A binder for the divalent-cation tolerance protein CutA from Thermosporothrix has a chemical problem to solve. The surface in question is rich in acidic and polar side chains, with a few basic and nonpolar ones among them. Polar groups are comfortable in water, so a binder that covers them has to make up for the water it displaces.

The target sequence: MSEYIVVVTTVDSEDVAKAIARKLVEQHLAACVHLFPIQSVYRWEGKQEEDNEWRLEAKTRRELYPRVEKAIVESHPYSCAQVTVLPIVAGKKEYLDWIEAETR

The starting design, a 91-residue minibinder: GFTIEDATEYVARNGGQLRYRGLSPAENRRIRRQLARQIREAQRYLRELKRIAAGNPHRSEEARRARAAARAMIRLIVSEERAYYELLPRQ

In silico complex, binder last:
Amino acid sequence: MSEYIVVVTTVDSEDVAKAIARKLVEQHLAACVHLFPIQSVYRWEGKQEEDNEWRLEAKTRRELYPRVEKAIVESHPYSCAQVTVLPIVAGKKEYLDWIEAETR
Amino acid sequence: GFTIEDATEYVARNGGQLRYRGLSPAENRRIRRQLARQIREAQRYLRELKRIAAGNPHRSEEARRARAAARAMIRLIVSEERAYYELLPRQ
Repeated sequence: MSEYIVVVTTVDSEDVAKAIARKLVEQHLAACVHLFPIQSVYRWEGKQEEDNEWRLEAKTRRELYPRVEKAIVESHPYSCAQVTVLPIVAGKKEYLDWIEAETR
Repeated sequence: GFTIEDATEYVARNGGQLRYRGLSPAENRRIRRQLARQIREAQRYLRELKRIAAGNPHRSEEARRARAAARAMIRLIVSEERAYYELLPRQ
């Protein structure tokens, strides 16, 4: 897995998304968190559902993942929260160096 | 038993801007311990709210109310964590 990753989670409101994003950056667990509204389509309890949600994409170092996961779950509104990882397979050196410099 | 109203009242009592300035080292440690206890208690409320939401039909009124209270509790937790973090010793 890449040394740099995007940690993905989804929440049900802008306020919670901002709270999580700010916490991750303030605690140096992520260099940057992108957040944006999404529409989700999924199956639940035998039915197809549609919801408006907020997606967060936290850019960080792979080694911090256990701490990032814990921080997200502790402030997450869902019992079965999505917390998944996408590898950054390549990136401009200066950008990756910035991720390193802003996280600890 | 635990109720959604218990959590809502907890947020109301403990909500607000948390600022600590000019603390002695002893006061700093005392307040950090207090914040740690409050964070753990708020996290217990959050776990119960998530259990209520998951234990009811997704679109039910009870699940909706539990999720709303959970969002408020999360905002409180994050504010308390921020206050705690700001009091940690710096090098």

Every structure here is computed, and every verdict on binding is a prediction from the modelled interface, not a measurement. Each design makes one or more replacements in the best binder so far, which we call the parent.

## Design 1: R51F+E81N

For R51F+E81N, the predicted effect on binding is detrimental. The binder gives up a positive charge on helix 2 and a negative one on helix 3. Neither version settles into a reliable position on the target, so there are no contacts to explain the difference. The starting design remains the parent.

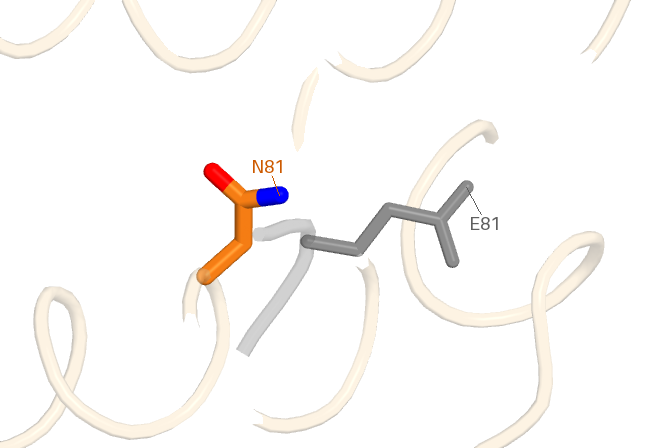
E81N, with the old binder laid onto the new pose, the old side chain gray and the new one orange; target residues, blue in these close-ups, are too distant to appear. These views use one predicted model apiece and draw its polar contacts as dashes; only those that persist from model to model count as bonds in the text.

## Design 2: K50H+H58Y+R71Y

Carrying K50H+H58Y+R71Y, the binder is predicted to be weaker than the parent. Rings replace flexible, positive side chains on helices 2 and 3, and a loop histidine becomes tyrosine. The binding position is still uncertain, leaving the cause open, and none of these replacements is kept.

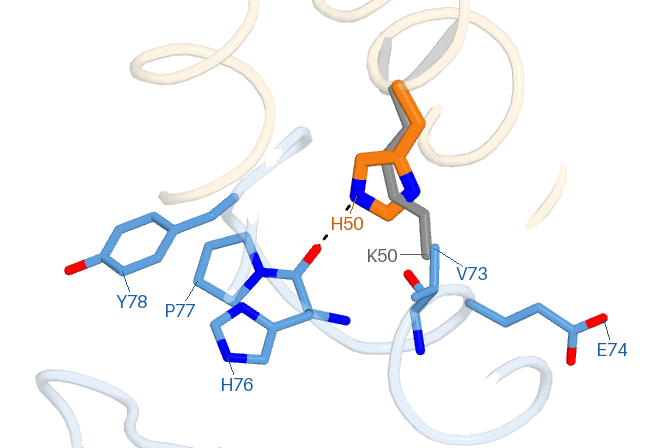
K50H near target V73, E74, H76, P77 and Y78, with the old binder laid onto the new pose.

## Design 3: R82S

With R82S, modelled binding improves relative to the parent. The binder now takes up a well-defined position, in which S82 on helix 3 forms a hydrogen bond with target E26.

Charge alone would recommend arginine beside a glutamate, so the likely explanation is fit: a short serine may let the helix approach where a long arginine gets in the way. This design becomes the parent.

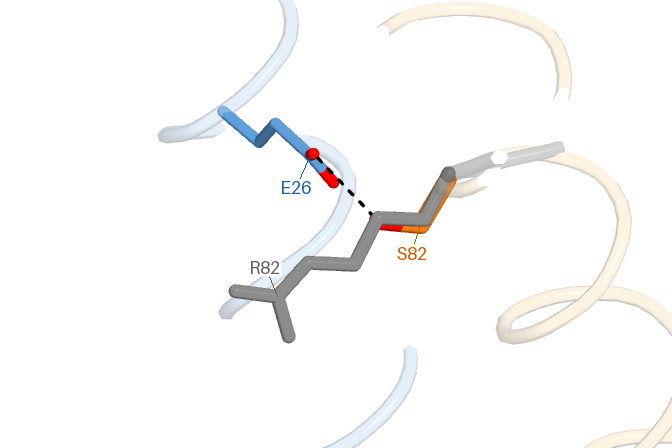
R82S beside target E26.

## Design 4: H58K+I74F

Predicted affinity for H58K+I74F goes down sharply. In the parent, loop residue H58 hydrogen-bonds to target Y42 and D51, rests against W44 and makes a backbone hydrogen bond to E45. The binder's I74, on helix 3, nestles among target V16, S75, H76 and P77.

With both replaced, the binder can no longer be placed reliably. Phenylalanine may be too bulky for that spot, and lysine lacks histidine's flat ring, but either could be responsible. The parent stays.

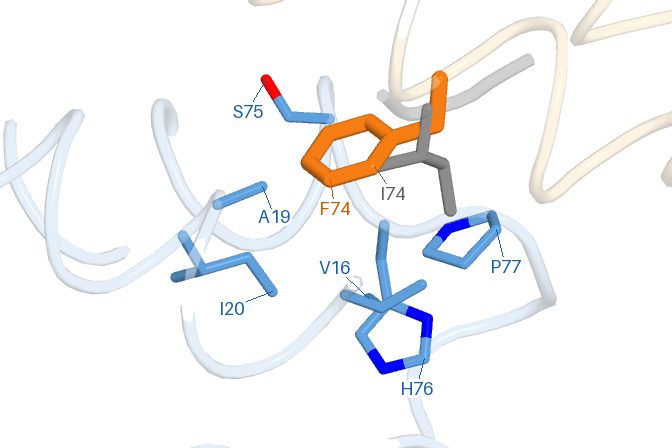
I74F among target V16, A19, I20, S75, H76 and P77.

## Design 5: Q43R+I74V+E86Q

Next comes Q43R+I74V+E86Q, and binding rises, according to the model. On helix 2, Q43's hydrogen bond to the backbone of target E74 gives way to a salt bridge between R43 and that glutamate, although the arginine also lies near the target's positive K23. The smaller V74 still touches target S75, H76 and P77 but lets go of V16. At binder position 86, a glutamate uncomfortably close to target E26 becomes a glutamine that hydrogen-bonds to it.

Elsewhere, binder K50 gains contact with target Y78, and binder H58 with target E49. Relieved repulsion and a new salt bridge are both plausible benefits, though their shares cannot be separated. All three replacements carry forward.

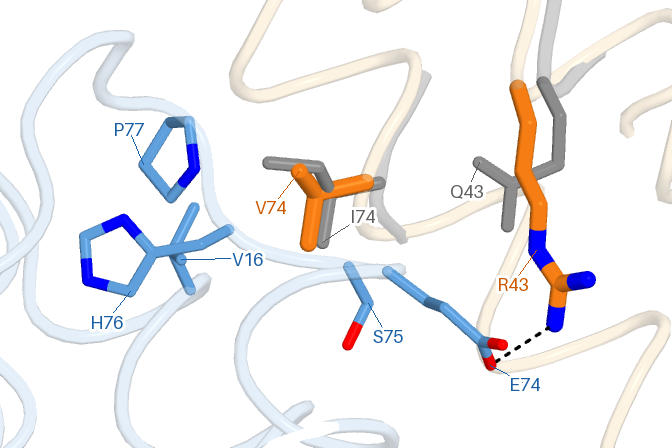
I74V and Q43R with target V16, E74, S75, H76 and P77.

## Design 6: Y45I+E80L

Assessed against the target, Y45I+E80L is predicted to bind more strongly than the parent. Neither position, on helices 2 and 3 respectively, makes lasting contact with CutA before or after. Binder L46 now leans on target S75, while binder R75 loses its salt bridge to target D15.

The new nonpolar side chains might adjust how the helices sit together, but the contacts do not clearly explain the gain. Both are kept.

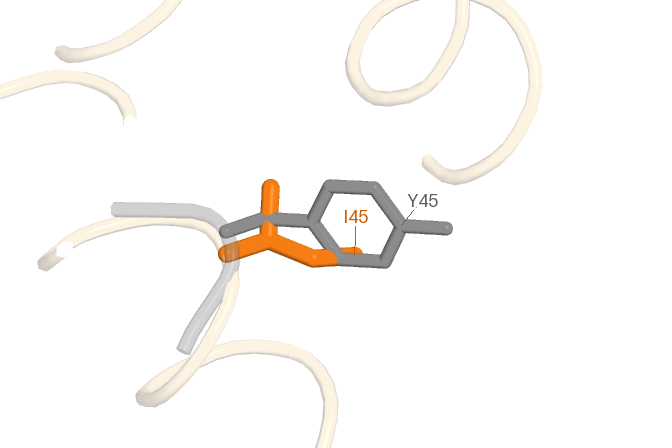
Y45I, with no target residue near enough to draw.

## Design 7: Q17P+I31A

The computed verdict on Q17P+I31A is that it is inconsequential. Position 17 lies in a loop and position 31 in helix 2, and neither engages the target in either version. A stiffer loop residue and a smaller helix residue seem tolerated, but the parent is retained.

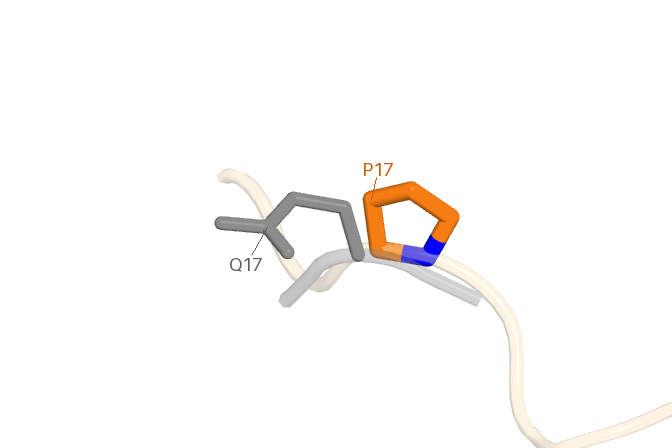
Q17P, with no target residue in drawing range.

## Design 8: H58Y+R71E+V74T

Carrying H58Y+R71E+V74T, the binder is expected to be far weaker than the parent. Y58 keeps the contacts with target W44 and E45 but loses those with Y42 and E49. On helix 3, R71's salt bridge to target D12 turns into a meeting of negative charges. T74 hydrogen-bonds to the backbone of target S75 but no longer touches H76.

Backbone hydrogen bonds shift too: binder K50 gains one to target V73, and binder R59 loses one to target E50. The charge reversal is a natural suspect, though it is not tested alone. All three replacements are dropped.

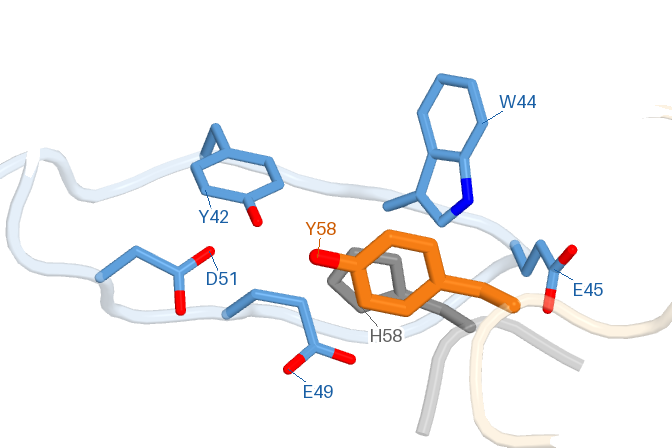
H58Y with target Y42, W44, E45, E49 and D51.

## Design 9: E62L

With E62L, predicted binding is essentially unchanged from the parent. This helix 3 position has no persistent partner on the target as either glutamate or leucine, which probably explains why removing its charge matters so little. E62 stays.

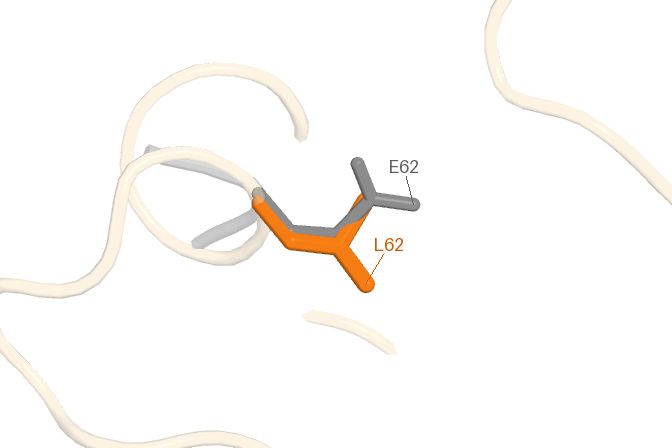
E62L, with no target residue close enough to show.

## Design 10: K50V+Y85R

Predicted affinity for K50V+Y85R falls steeply. The parent's K50 reaches from helix 2 along target P77, Y78 and S79 and hydrogen-bonds to the backbone of H76. Its Y85, on helix 3, lies against target E26 and Q27 and hydrogen-bonds to R104.

The new design has no dependable binding position. Valine is probably too short to do lysine's job, and arginine would trade an aromatic face for a positive charge near target R104. Either or both may do the damage, and neither is kept.

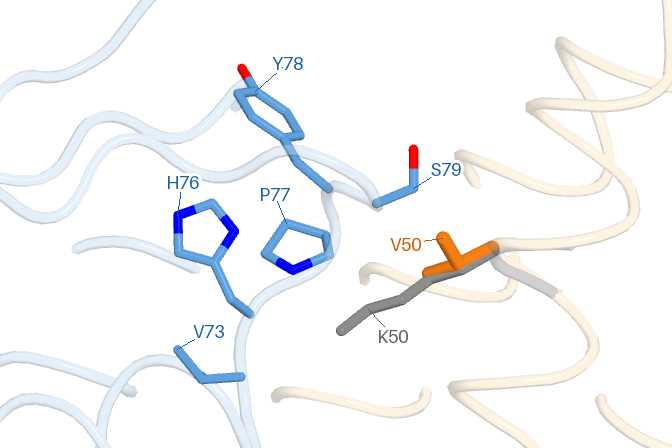
K50V laid onto the earlier design's pose, with target V73, H76, P77, Y78 and S79.

## Design 11: R71Q+E81H

When R71Q+E81H is tried, binding drops a long way in the model. In the parent, R71 forms a salt bridge with target D12, and E81 forms one with target K23, despite lying near the target's acidic E74.

Without these charges on helix 3, the binder's placement becomes uncertain. That suggests at least one of the pairings helps hold the helix in register. The parent stands.

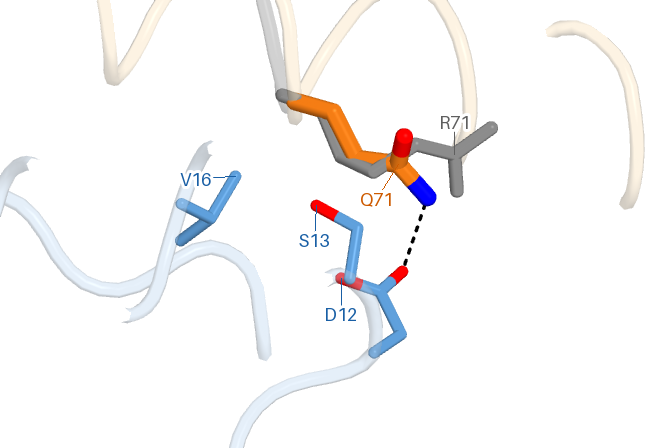
R71Q near target D12, S13 and V16.

## Design 12: T8V

The T8V design is predicted to bind about as strongly as the parent. Valine has much the same shape as threonine, with a methyl in place of the hydroxyl, and neither makes sustained contact with CutA from this spot on helix 1. The replacement is not adopted.

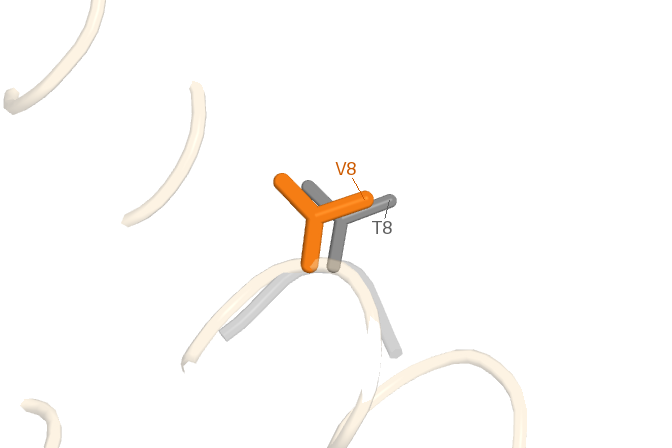
T8V, with no target residue near enough to appear.

## Design 13: R19H

For R19H, the predicted effect is negligible. Histidine is shorter than arginine and usually neutral, but this loop position does not engage the target with either, so the interface presumably feels little difference. R19 remains.

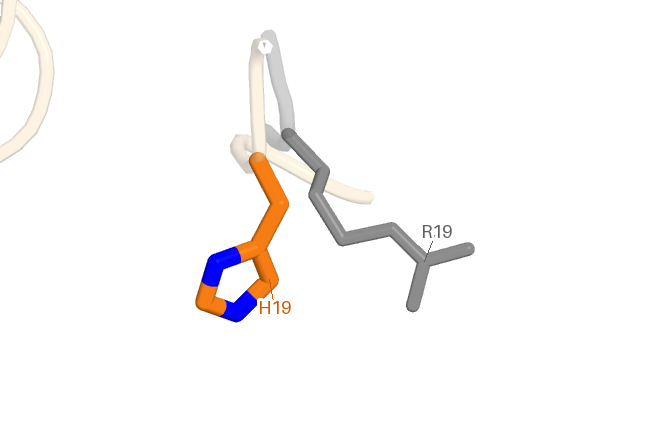
R19H, with no target residue within drawing distance.

## Design 14: R71L

Carrying R71L, the binder is predicted to be weaker than the parent. Leucine keeps the contact with target V16 and adds S13 and P77, but gives up the salt bridge to D12.

The effects spread. Binder V74 and R75 gain contact with target V16, and binder K50 bonds to the backbone of target V73. Meanwhile, binder L46, H58 and R59 lose their respective links to target S75, Y42 and E50. Since this replacement comes alone, it is good evidence that position 71 needs more than nonpolar packing, most likely a positive charge. The parent is unchanged.

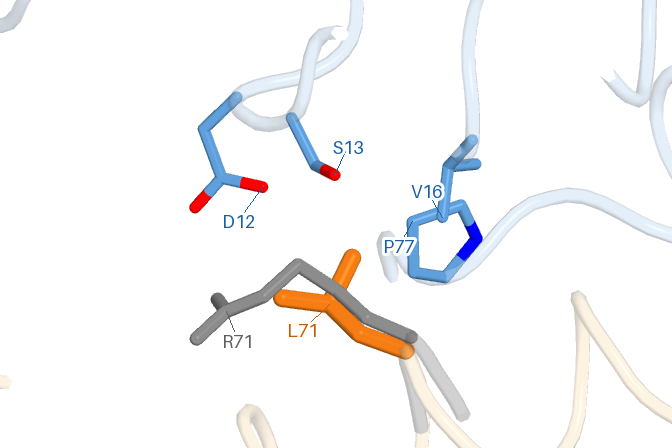
R71L with target D12, S13, V16 and P77.

## Design 15: A53E+R71K

With A53E+R71K, computed binding improves on the parent. K71 preserves the salt bridge to target D12 and the contact with V16, and also lies against P77. E53, on helix 2, only grazes target P77.

Binder R67 now pairs with target D12 and rests on Y78, and binder K50 bonds to the backbone of target V73, although binder L46 and H58 lose their links to target S75 and Y42. Lysine's slimmer tip may leave room for R67, but A53E could also contribute. Both replacements carry forward.

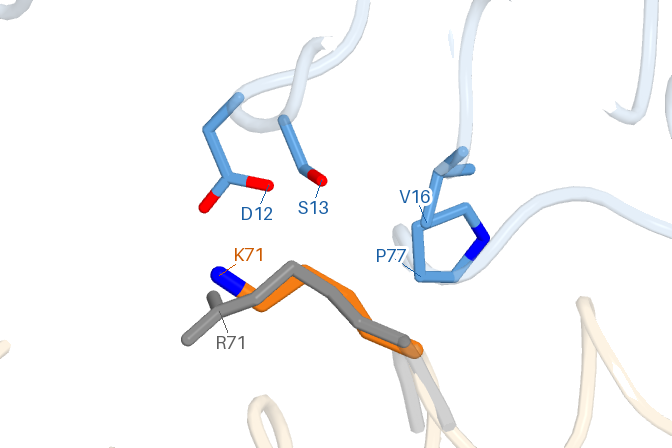
R71K with target D12, S13, V16 and P77.

## Design 16: R51A+K71R

Predicted affinity for R51A+K71R goes down. Position 51 on helix 2 has no lasting target contact either way. The restored R71 still pairs with target D12 but loses P77, and binder R67 lets go of target D12 and Y78.

New hydrogen bonds, from binder E53 to target S79 and binder H58 to target Y42, apparently fail to compensate. An indirect effect of R51A cannot be excluded, and the parent stays.

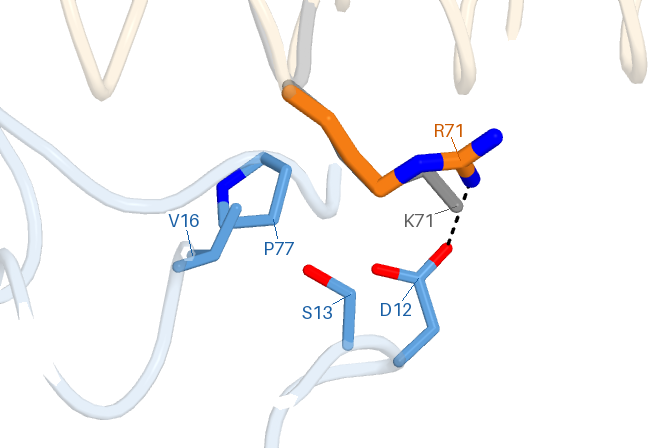
K71R beside target D12, S13, V16 and P77.

## Design 17: Q17P+K71R

With Q17P+K71R, binding drops in the model. Loop position 17 still makes no lasting contact, and the interface shifts just as in design 16, including binder R67's release of target D12 and Y78.

Q17P was part of a neutral pair in design 7, so the shared K71R is the likelier cause. Neither replacement is kept.

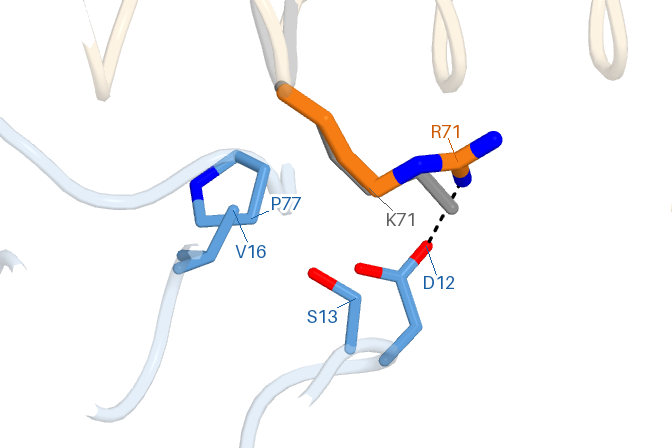
K71R in design 17, with target D12, S13, V16 and P77.

## What this target wants

The best overall is design 15, which carries Q43R+Y45I+A53E+R71K+I74V+E80L+R82S+E86Q and is predicted to bind far better than the starting design.

Its sequence: GFTIEDATEYVARNGGQLRYRGLSPAENRRIRRQLARQIREARRILRELKRIEAGNPHRSEEARRARAAAKAMVRLIVSLESAYYQLLPRQ

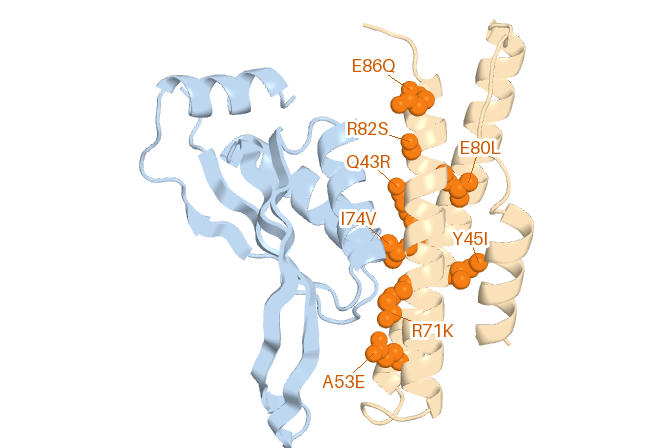
The whole final complex, with the target pale blue, the binder pale orange and side chains that differ from the start as orange spheres.

The predictions favor a binder whose helix 3 matches the target's chemistry patch by patch. Positive R67 and K71 meet target D12, with lysine apparently preferable to arginine at 71. Small nonpolar A70, V74 and V78 cover the surface around target P77, V16 and A19, and binder E81 pairs with target K23. Around target E26, the favored partners are neutral hydrogen bonders: a small S82, an aromatic Y85 and the amide of Q86.

From helix 2, long positive side chains complete the modelled grip, R43 reaching target E74 and K50 following the target loop from H76 to S79. In the binder's loop, H58 lies against target W44 and E49, while R59 pairs with target E49 and D51.

The predictions argue against removing the positive charge at binder position 71. They also disfavor combinations that put a bulky or polar residue at 74, or that replace K50, H58, E81 or Y85, though those effects are not isolated. Replacements away from the interface mostly change little, but Y45I+E80L shows that they can still improve predicted binding.